# Reading a nanobody's interface with a DNA glycosylase

The surface covered by this nanobody (VHH) is a patch of loops and neighbouring helices on DNA-deoxyinosine glycosylase from Millionella massiliensis. The nanobody meets it with its CDR loops and part of its framework. The structures here are computed rather than measured, so read every effect on binding as a prediction.

Target sequence: MKILHSFDPVVTPASRILILGTMPGVASLRKQEYYGFPHNAFWRIIAALTDHDTVPDVYEERLEMIRCGGMALWDVCHSCRRVGSLDSNILDEVPNDIVGLLDSHPSIRTVVFNGTPAHRLFKRHIGLKTLEGREVLVMPSTSPANASWSYERKLAAWSVLKTRL

Starting nanobody: EVQLVESGGGLVQPGGSLRLSCVGSGRISRISQAGWYRQAPGQEPEFLARIFRRDYTFYADSVKGRFTISRDLAKSTVYLQMDYLKPEDTAVYYCNAIPFMPPGGAWGQGTQVTVSS

Folding the sequences together gives this model.
């Protein structure tokens, strides 16, 4: 049985906004890049929010949009059982220590959930009371699986973050 | 290599108590966070409790007030004290721990708890 692991956080001492997904998808894990699937709107949205004309082809440059924009990235899930093949028996989502990250980065005043599944997972495994004192936003998922939302609607919703940058 | 071992399960009467233990060794001997889950036959796994750094604890509503998670870092052990047990608590109980230093965490093999008169 294989246990899938999410990525390390992308964060700086100056980060003001933490953006949380559930877990990297298949393409992201293969590339070892946050939001690595080309049709995920995430990087287009981040580029628009940070006044970039295009999404950089080089991943490290995409991460610089996050860092320089005062943002941070992580996922709610540290690890999960992915395959169902093994009687791996088991064994369900294990959360990242997000409270620990927030404690060590007090400049983060806003927590953004990329999609309702991330918000639900956090509520189930960590508890929303741990975020008291901070702004909590639940954004429409940037995933193409959220097909009922056009890119323009997603961008409009995410654009409320401009006042927190 | 799997480095977590659960113990303390068994048969208990309704209203009774059990204390489960989960002992880590090897790279899991320095536990950063740990949690307890259970699974009854034919059901999805259920999260029960988790203890994080600085001993922050969080409980599922189904067990809040009846179950208590704790740990002893010197013994590399995580505990689940289960009080006021009900037949609905019958399941295999699993622990999970994430070490202080990567790489990732581990799961135990499970211990059976049966609540039956």
């Amino acid at each position: 049985m294989k246990i899938l692991h999410s990525f390390d956080p992308v964060v700086t001492p100056a980060s003001r906004i933490l953006i949380l997904g559930t877990m990297p998808g298949v393409a992201s894990l293969r590339k070892q890049e946050y939001y690595g699937f080309p049709h995920n709107a995430f990087w287009r949205i981040i580029a628009a929010l940070t006044d970039h004309d295009t999404v950089p082809d080089v991943y490290e440059e995409r991460l610089e949009m996050i860092r320089c924009g005062g943002m941070a990235l992580w996922d709610v899930c540290h690890s999960c059982r992915r395959v169902g093949s093994l009687d791996s028996n088991i064994l369900d989502e294990v959360p990242n220590d997000i409270v620990g990250l927030l404690d060590s980065h007090p400049s983060i005043r806003t927590v953004v959930f990329n999609g309702t599944p991330a918000h639900r997972l956090f509520k189930r495994h960590i508890g929303l009371k741990t975020l008291e004192g901070r702004e909590v936003l639940v954004m429409p998922s940037t995933s193409p699986a959220n097909a009922s939302w056009s890119y323009e609607r997603k961008l409009a919703a995410w654009s409320v973050l401009k006042t927190r940058l | 290599e799997v480095q977590l071992v659960e113990s303390g399960g068994g048969l208990v009467q309704p209203g009774g108590s059990l204390r489960l233990s989960c002992v880590g060794s090897g790279r899991i001997s320095r536990i950063s966070q740990a949690g307890w889950y259970r699974q009854a036959p034919g059901q999805e796994p259920e999260f029960l409790a988790r203890i994080f750094r600085r001993d922050y604890t969080f409980y599922a509503d189904s067990v809040k007030g009846r179950f208590t998670i704790s740990r002893d870092l010197a013994k590399s052990t995580v505990y689940l004290q289960m009080d006021y047990l009900k037949p609905e608590d019958t399941a295999v109980y699993y622990c999970n721990a994430i070490p202080f230093m990567p790489p990732g965490g581990a799961w135990g093999q499970g211990t059976q708890v049966t609540v039956s008169s």

Numbering runs sequentially along each chain, without an antibody numbering scheme. Every substitution is in the nanobody, and each mutant is built from and compared with the reference, the best design so far.

## CDR2 and its neighbours

Problem: What happens when F52L replaces an aromatic ring in CDR2 with a branched aliphatic side chain?

Solution: Predicted affinity decreases sharply. F52 lies against target P95 and D97, whereas the mutant cannot be placed reliably. Aromatic faces stack well on proline, which suggests that shape matters here as well as hydrophobicity.

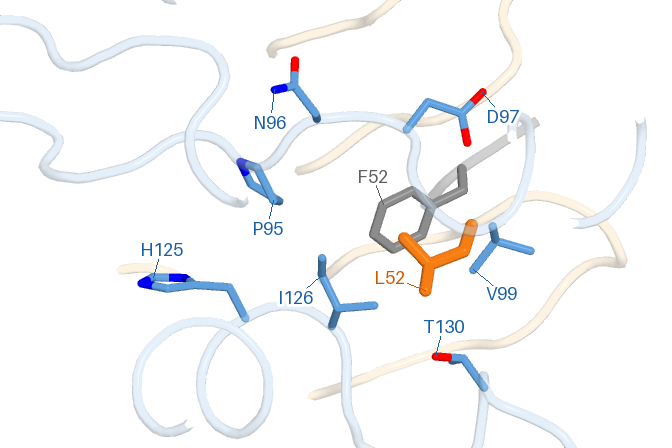
F52L near target P95 and D97, with the old side chain in gray, the new one in orange and target residues in blue. Only one of the repeated predictions is pictured each time, with dashes for its possible hydrogen bonds; the description keeps to bonds found in a majority of the models.

Problem: How does the design fare with two amides, Y56N in CDR2 and I98Q in CDR3?

Solution: The modelled interaction gets much weaker. Y56 hydrogen-bonds to the backbone of target I126 and rests on T130, while binder I98 touches target H78 and V94. The mutant has no dependable pose. Lost reach at 56 or added polarity at 98 could be responsible.

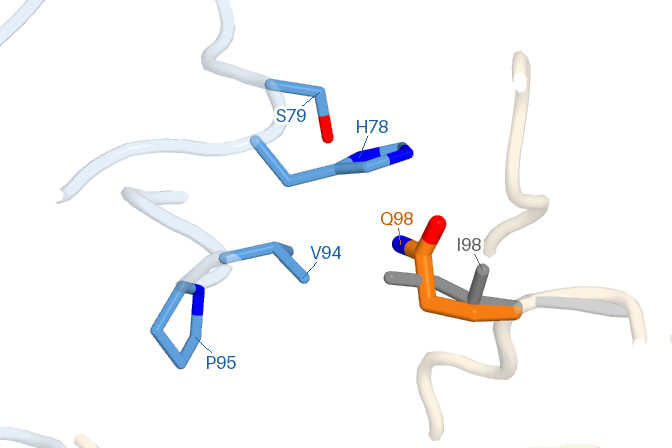
I98Q overlaid on the reference pose, beside target H78 and V94.

Problem: What follows from pairing R53Y with F58M in CDR2?

Solution: This mutant is a far poorer predicted binder. R53 forms a salt bridge with target D97, and F58 covers the target stretch from R124 to G127. The pair removes both a charge and a flat ring, and with the binding mode now uncertain, their effects cannot be separated.

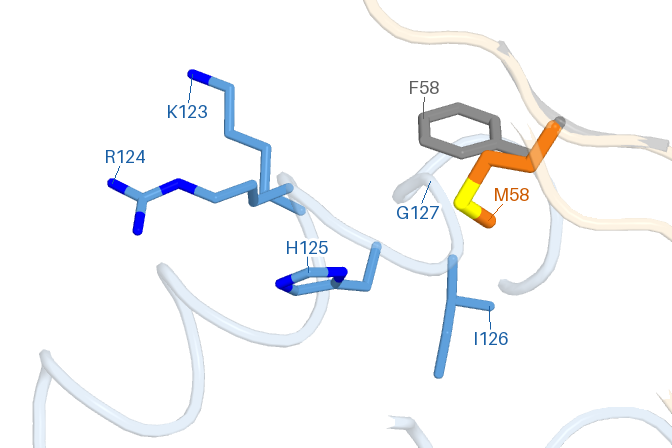
F58M overlaid on the reference pose, along target K123 to G127.

Problem: Suppose CDR2 takes R50Y and F52E together. Which way does the prediction move?

Solution: The modelled interface deteriorates badly. Binder R50 and F52 both lean on target P95, and no convincing complex emerges without them. Glutamate would bring negative charge near target D97, a plausible penalty, although R50Y may also contribute.

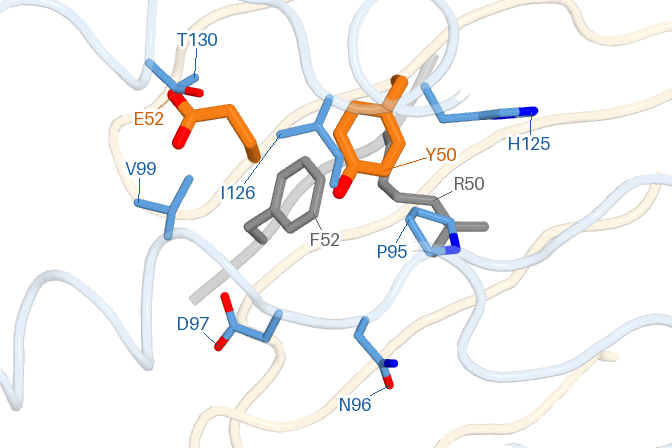
F52E and R50Y near target P95, D97 and H125.

Problem: What does F58R, a positive charge in CDR2, do by itself?

Solution: It is expected to hurt greatly. The reference lays the F58 ring across target R124, H125, I126 and G127, but the mutant finds no reliable placement. A flexible cation is probably a poor replacement for that ring, especially near the target's K123 and R124.

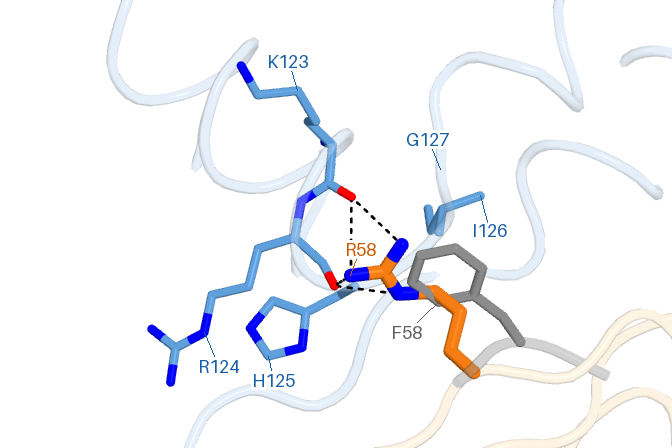
F58R beside target K123, R124, H125, I126 and G127.

Problem: Does combining Q33E in CDR1 with R50S in CDR2 help or hurt?

Solution: Predicted affinity decreases steeply. Binder Q33 hydrogen-bonds to the backbone of target P95, and R50 rests against the same proline. Glutamate lacks glutamine's donor group and serine lacks arginine's reach, so either might explain why the model no longer settles on a pose.

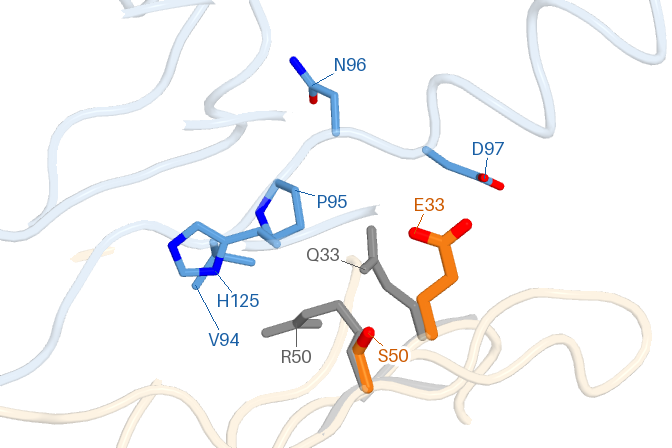
Q33E and R50S overlaid on the reference pose, around target V94 to D97.

## The ends of CDR3

Problem: What is the effect of making CDR3 more hydrophobic with N96I and G105A?

Solution: The result is a much weaker modelled interaction. Binder N96 sits against target V94, while G105 only grazes target H5 and H78. The mutant's position is unresolved. Either substitution could disturb the loop's shape, but the contacts do not show which.

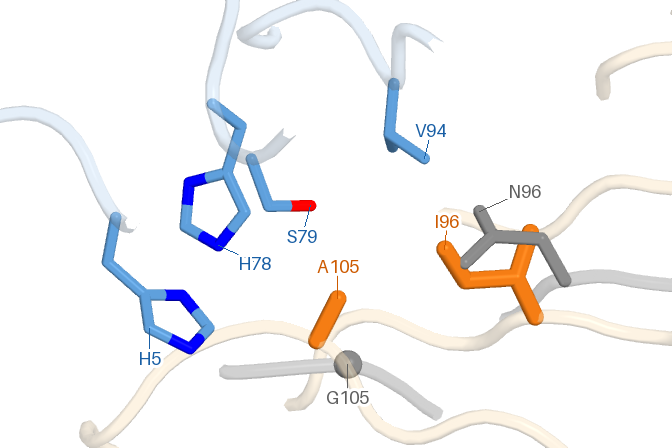
G105A and N96I near target H5, H78 and V94.

Problem: And what if that CDR3 asparagine alone is trimmed, with N96A?

Solution: Again the modelled interface deteriorates severely. Binder N96 contacts target V94 without an identified hydrogen bond to the target, yet alanine leaves no trustworthy pose. Since isoleucine also appears in a poorer mutant, asparagine's particular shape or polarity may support CDR3.

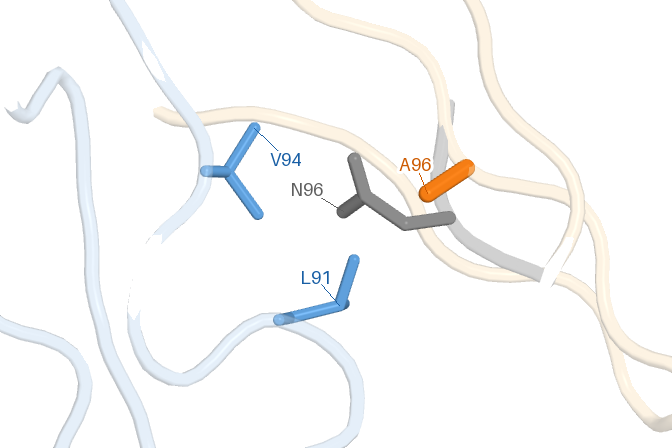
N96A beside target L91 and V94.

## Along CDR2, with the CDR3 loop

Problem: How does the prediction respond when R53S puts a short, neutral side chain in CDR2?

Solution: Predicted affinity increases greatly. The salt bridge from R53 to target D97 gives way to hydrogen bonds with that same aspartate, including one involving backbone. A compact serine may allow a closer fit and costs less to immobilise than a long arginine. This mutant becomes the reference, and R53S is carried forward.

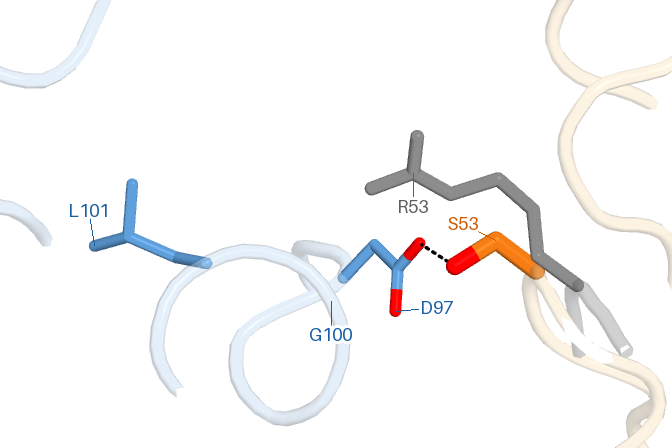
R53S near target D97, G100 and L101.

Problem: What comes of F58L in CDR2 together with G104R in CDR3?

Solution: The mutant is a much poorer predicted binder. It adopts a different pose, in which L58 merely brushes target V94 and P95, away from the R124 to G127 stretch that F58 covers. Binder G104 lightly contacts target H5 and H78, and R104 just reaches target D8. Either substitution could drive the rearrangement.

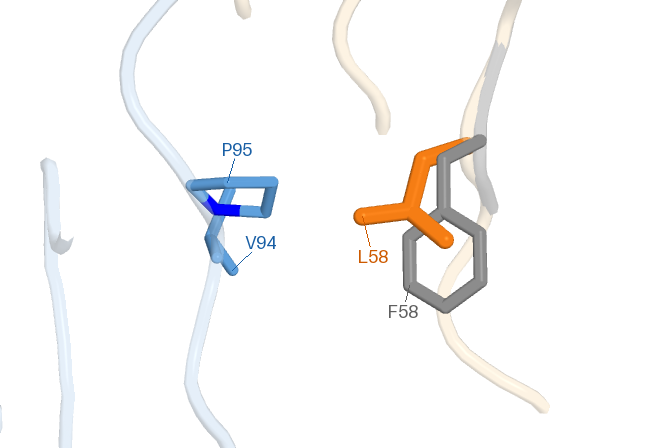
F58L near target V94 and P95, with the two binders superimposed.

Problem: With serine now at 53, how does F58K fare in CDR2?

Solution: The modelled interaction gets far weaker. In place of a ring spread over target R124 to G127, there is a lysine and no well-defined complex. This echoes F58R and supports the inference that a flexible cation does not suit this basic stretch.

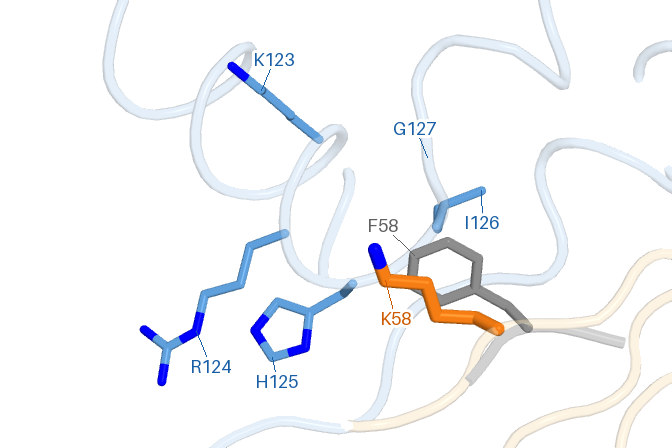
F58K along target K123 to G127.

Problem: What happens when F52L in CDR2 is accompanied by G104N in CDR3?

Solution: The combination is expected to hurt substantially. In the current reference F52 touches target I126 as well as P95 and D97, while binder G104 skims target H5 and H78. The mutant cannot be positioned with confidence. F52L is damaging alone in the starting design, so it may suffice here.

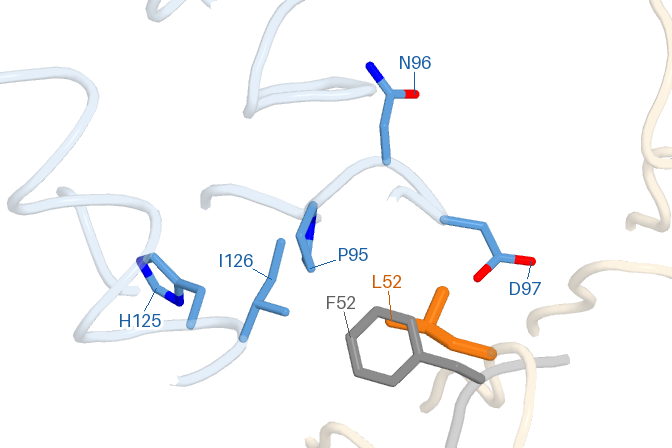
F52L in the mutant with G104N, near target P95, D97 and I126.

Problem: Does the answer change if F52L is paired with the smaller G104S?

Solution: No, predicted affinity again decreases markedly. The reference has F52 spanning target P95, D97 and I126 and G104 at the fringe, while the mutant's placement stays uncertain. Leucine is the common factor, and the effect of changing the glycine remains unknown.

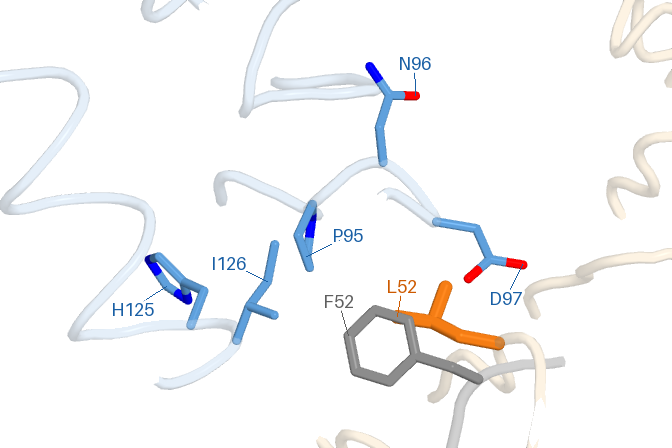
F52L in the mutant with G104S, near target P95, D97 and I126.

Problem: What does methionine, longer and more flexible than leucine, do in CDR2 as F52M?

Solution: The modelled interface deteriorates greatly. M52 keeps target I126 but loses P95 and D97, and the nanobody shifts. Binder S32 and Q33 gain contact with target D97, and binder F100 with target G100. Meanwhile, binder Y37 and Y56 lose their hydrogen bonds to the backbones of target E93 and I126, and binder F47 leaves target H125. The ring at 52 seems to hold the wider interface in register.

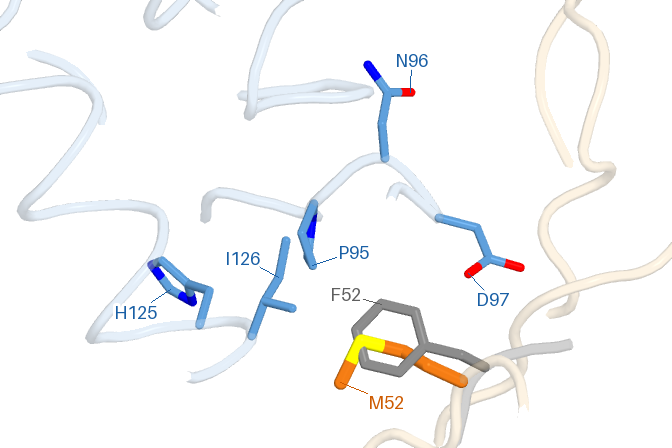
F52M near target P95, D97, H125 and I126.

Problem: How about moving an aromatic ring within CDR2, using R50Y and F58V?

Solution: A far poorer predicted binder results. Binder R50 meets target P95 and F58 covers target R124 to G127, but the mutant yields no credible arrangement. Valine is probably too short to span that stretch, although the tyrosine could also be at fault.

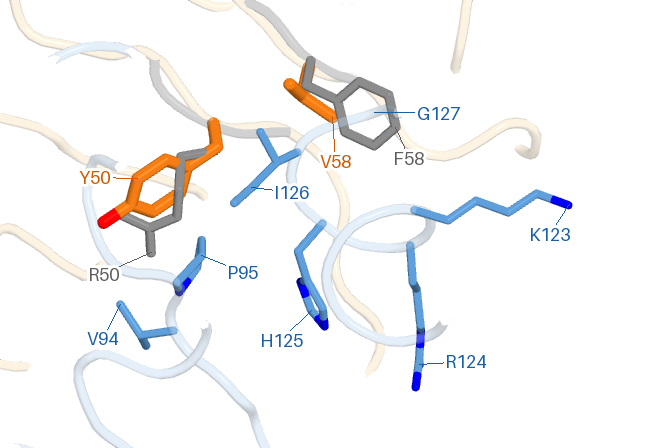
F58V and R50Y overlaid on the reference pose, near target P95 and R124 to G127.

## Facing target D97, H78 and V94

Problem: What follows from enlarging two side chains, with S53N in CDR2 and I98Y in CDR3?

Solution: The modelled interaction gets considerably weaker. S53 hydrogen-bonds to target D97, and I98 nestles against target H78 and V94. Asparagine may alter the bonding geometry, or tyrosine may crowd its site. With no reliable pose, neither can be singled out.

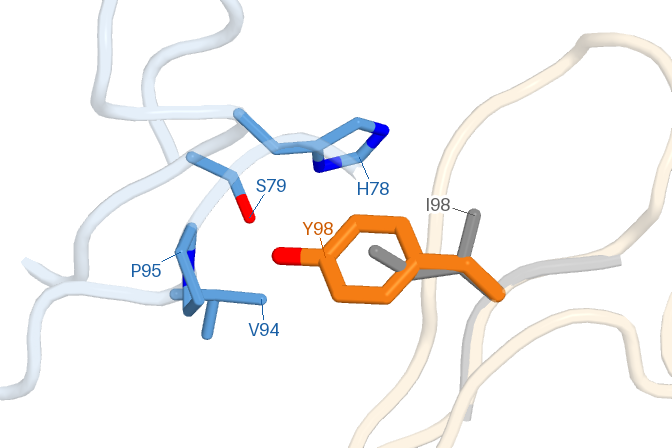
I98Y overlaid on the reference pose, beside target H78 and V94.

Problem: What is the effect of S32Y in CDR1 combined with I98V in CDR3?

Solution: The modelled interface improves. Binder S32 grazes target D97, whereas Y32 makes no consistent target contact, and V98 keeps isoleucine's contacts with target H78 and V94. Elsewhere, binder Y37 now rests on target D92, binder P99 gains a backbone hydrogen bond with target H78, and binder F100 meets target W74. The smaller valine may let CDR3 settle closer, but an indirect effect of Y32 is also possible. Both substitutions enter the reference.

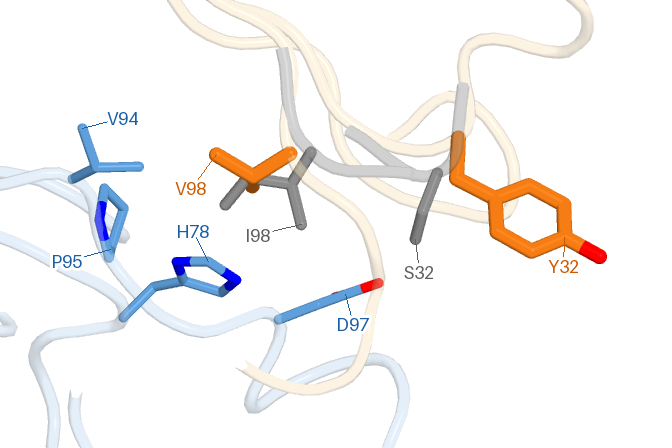
I98V and S32Y with target H78, V94, P95 and D97.

## The whole interface

The best design carries S32Y, R53S and I98V. It is a far better predicted binder than the starting nanobody, and its interface is modelled with confidence.

Final nanobody: EVQLVESGGGLVQPGGSLRLSCVGSGRISRIYQAGWYRQAPGQEPEFLARIFSRDYTFYADSVKGRFTISRDLAKSTVYLQMDYLKPEDTAVYYCNAVPFMPPGGAWGQGTQVTVSS

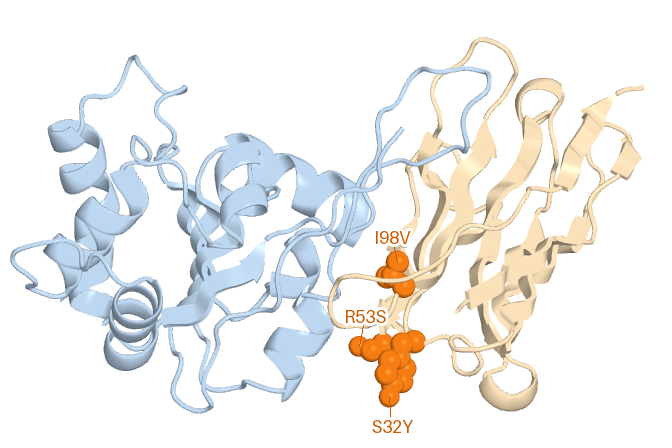
The final complex, with the target in pale blue, the binder in pale orange and the side chains that differ from the start as orange spheres.

The predictions favor phenylalanine at binder positions 52 and 58, one bridging target P95, D97 and I126, the other covering target R124 to G127. Facing target D97, they favor a small hydrogen-bonding serine at 53 over arginine. Near target V94, they favor asparagine at 96 and a compact, branched hydrophobic residue at 98, with valine tested only alongside Y32.

Other binder residues complete the modelled interface, though none is tested alone. Q33, Y37 and Y56 hydrogen-bond to the target backbone, R50 rests on target P95, and R54 forms a salt bridge with target D103. The CDR3 run from P99 to P103 lays largely nonpolar side chains over the target's H5 to P9 loop, W74 and H78.

The clearest things to avoid, according to the predictions, are leucine or methionine at binder position 52, positive charge at 58 and alanine at 96. Polar or bulky residues at 98 also look unpromising, but that evidence comes only from paired substitutions.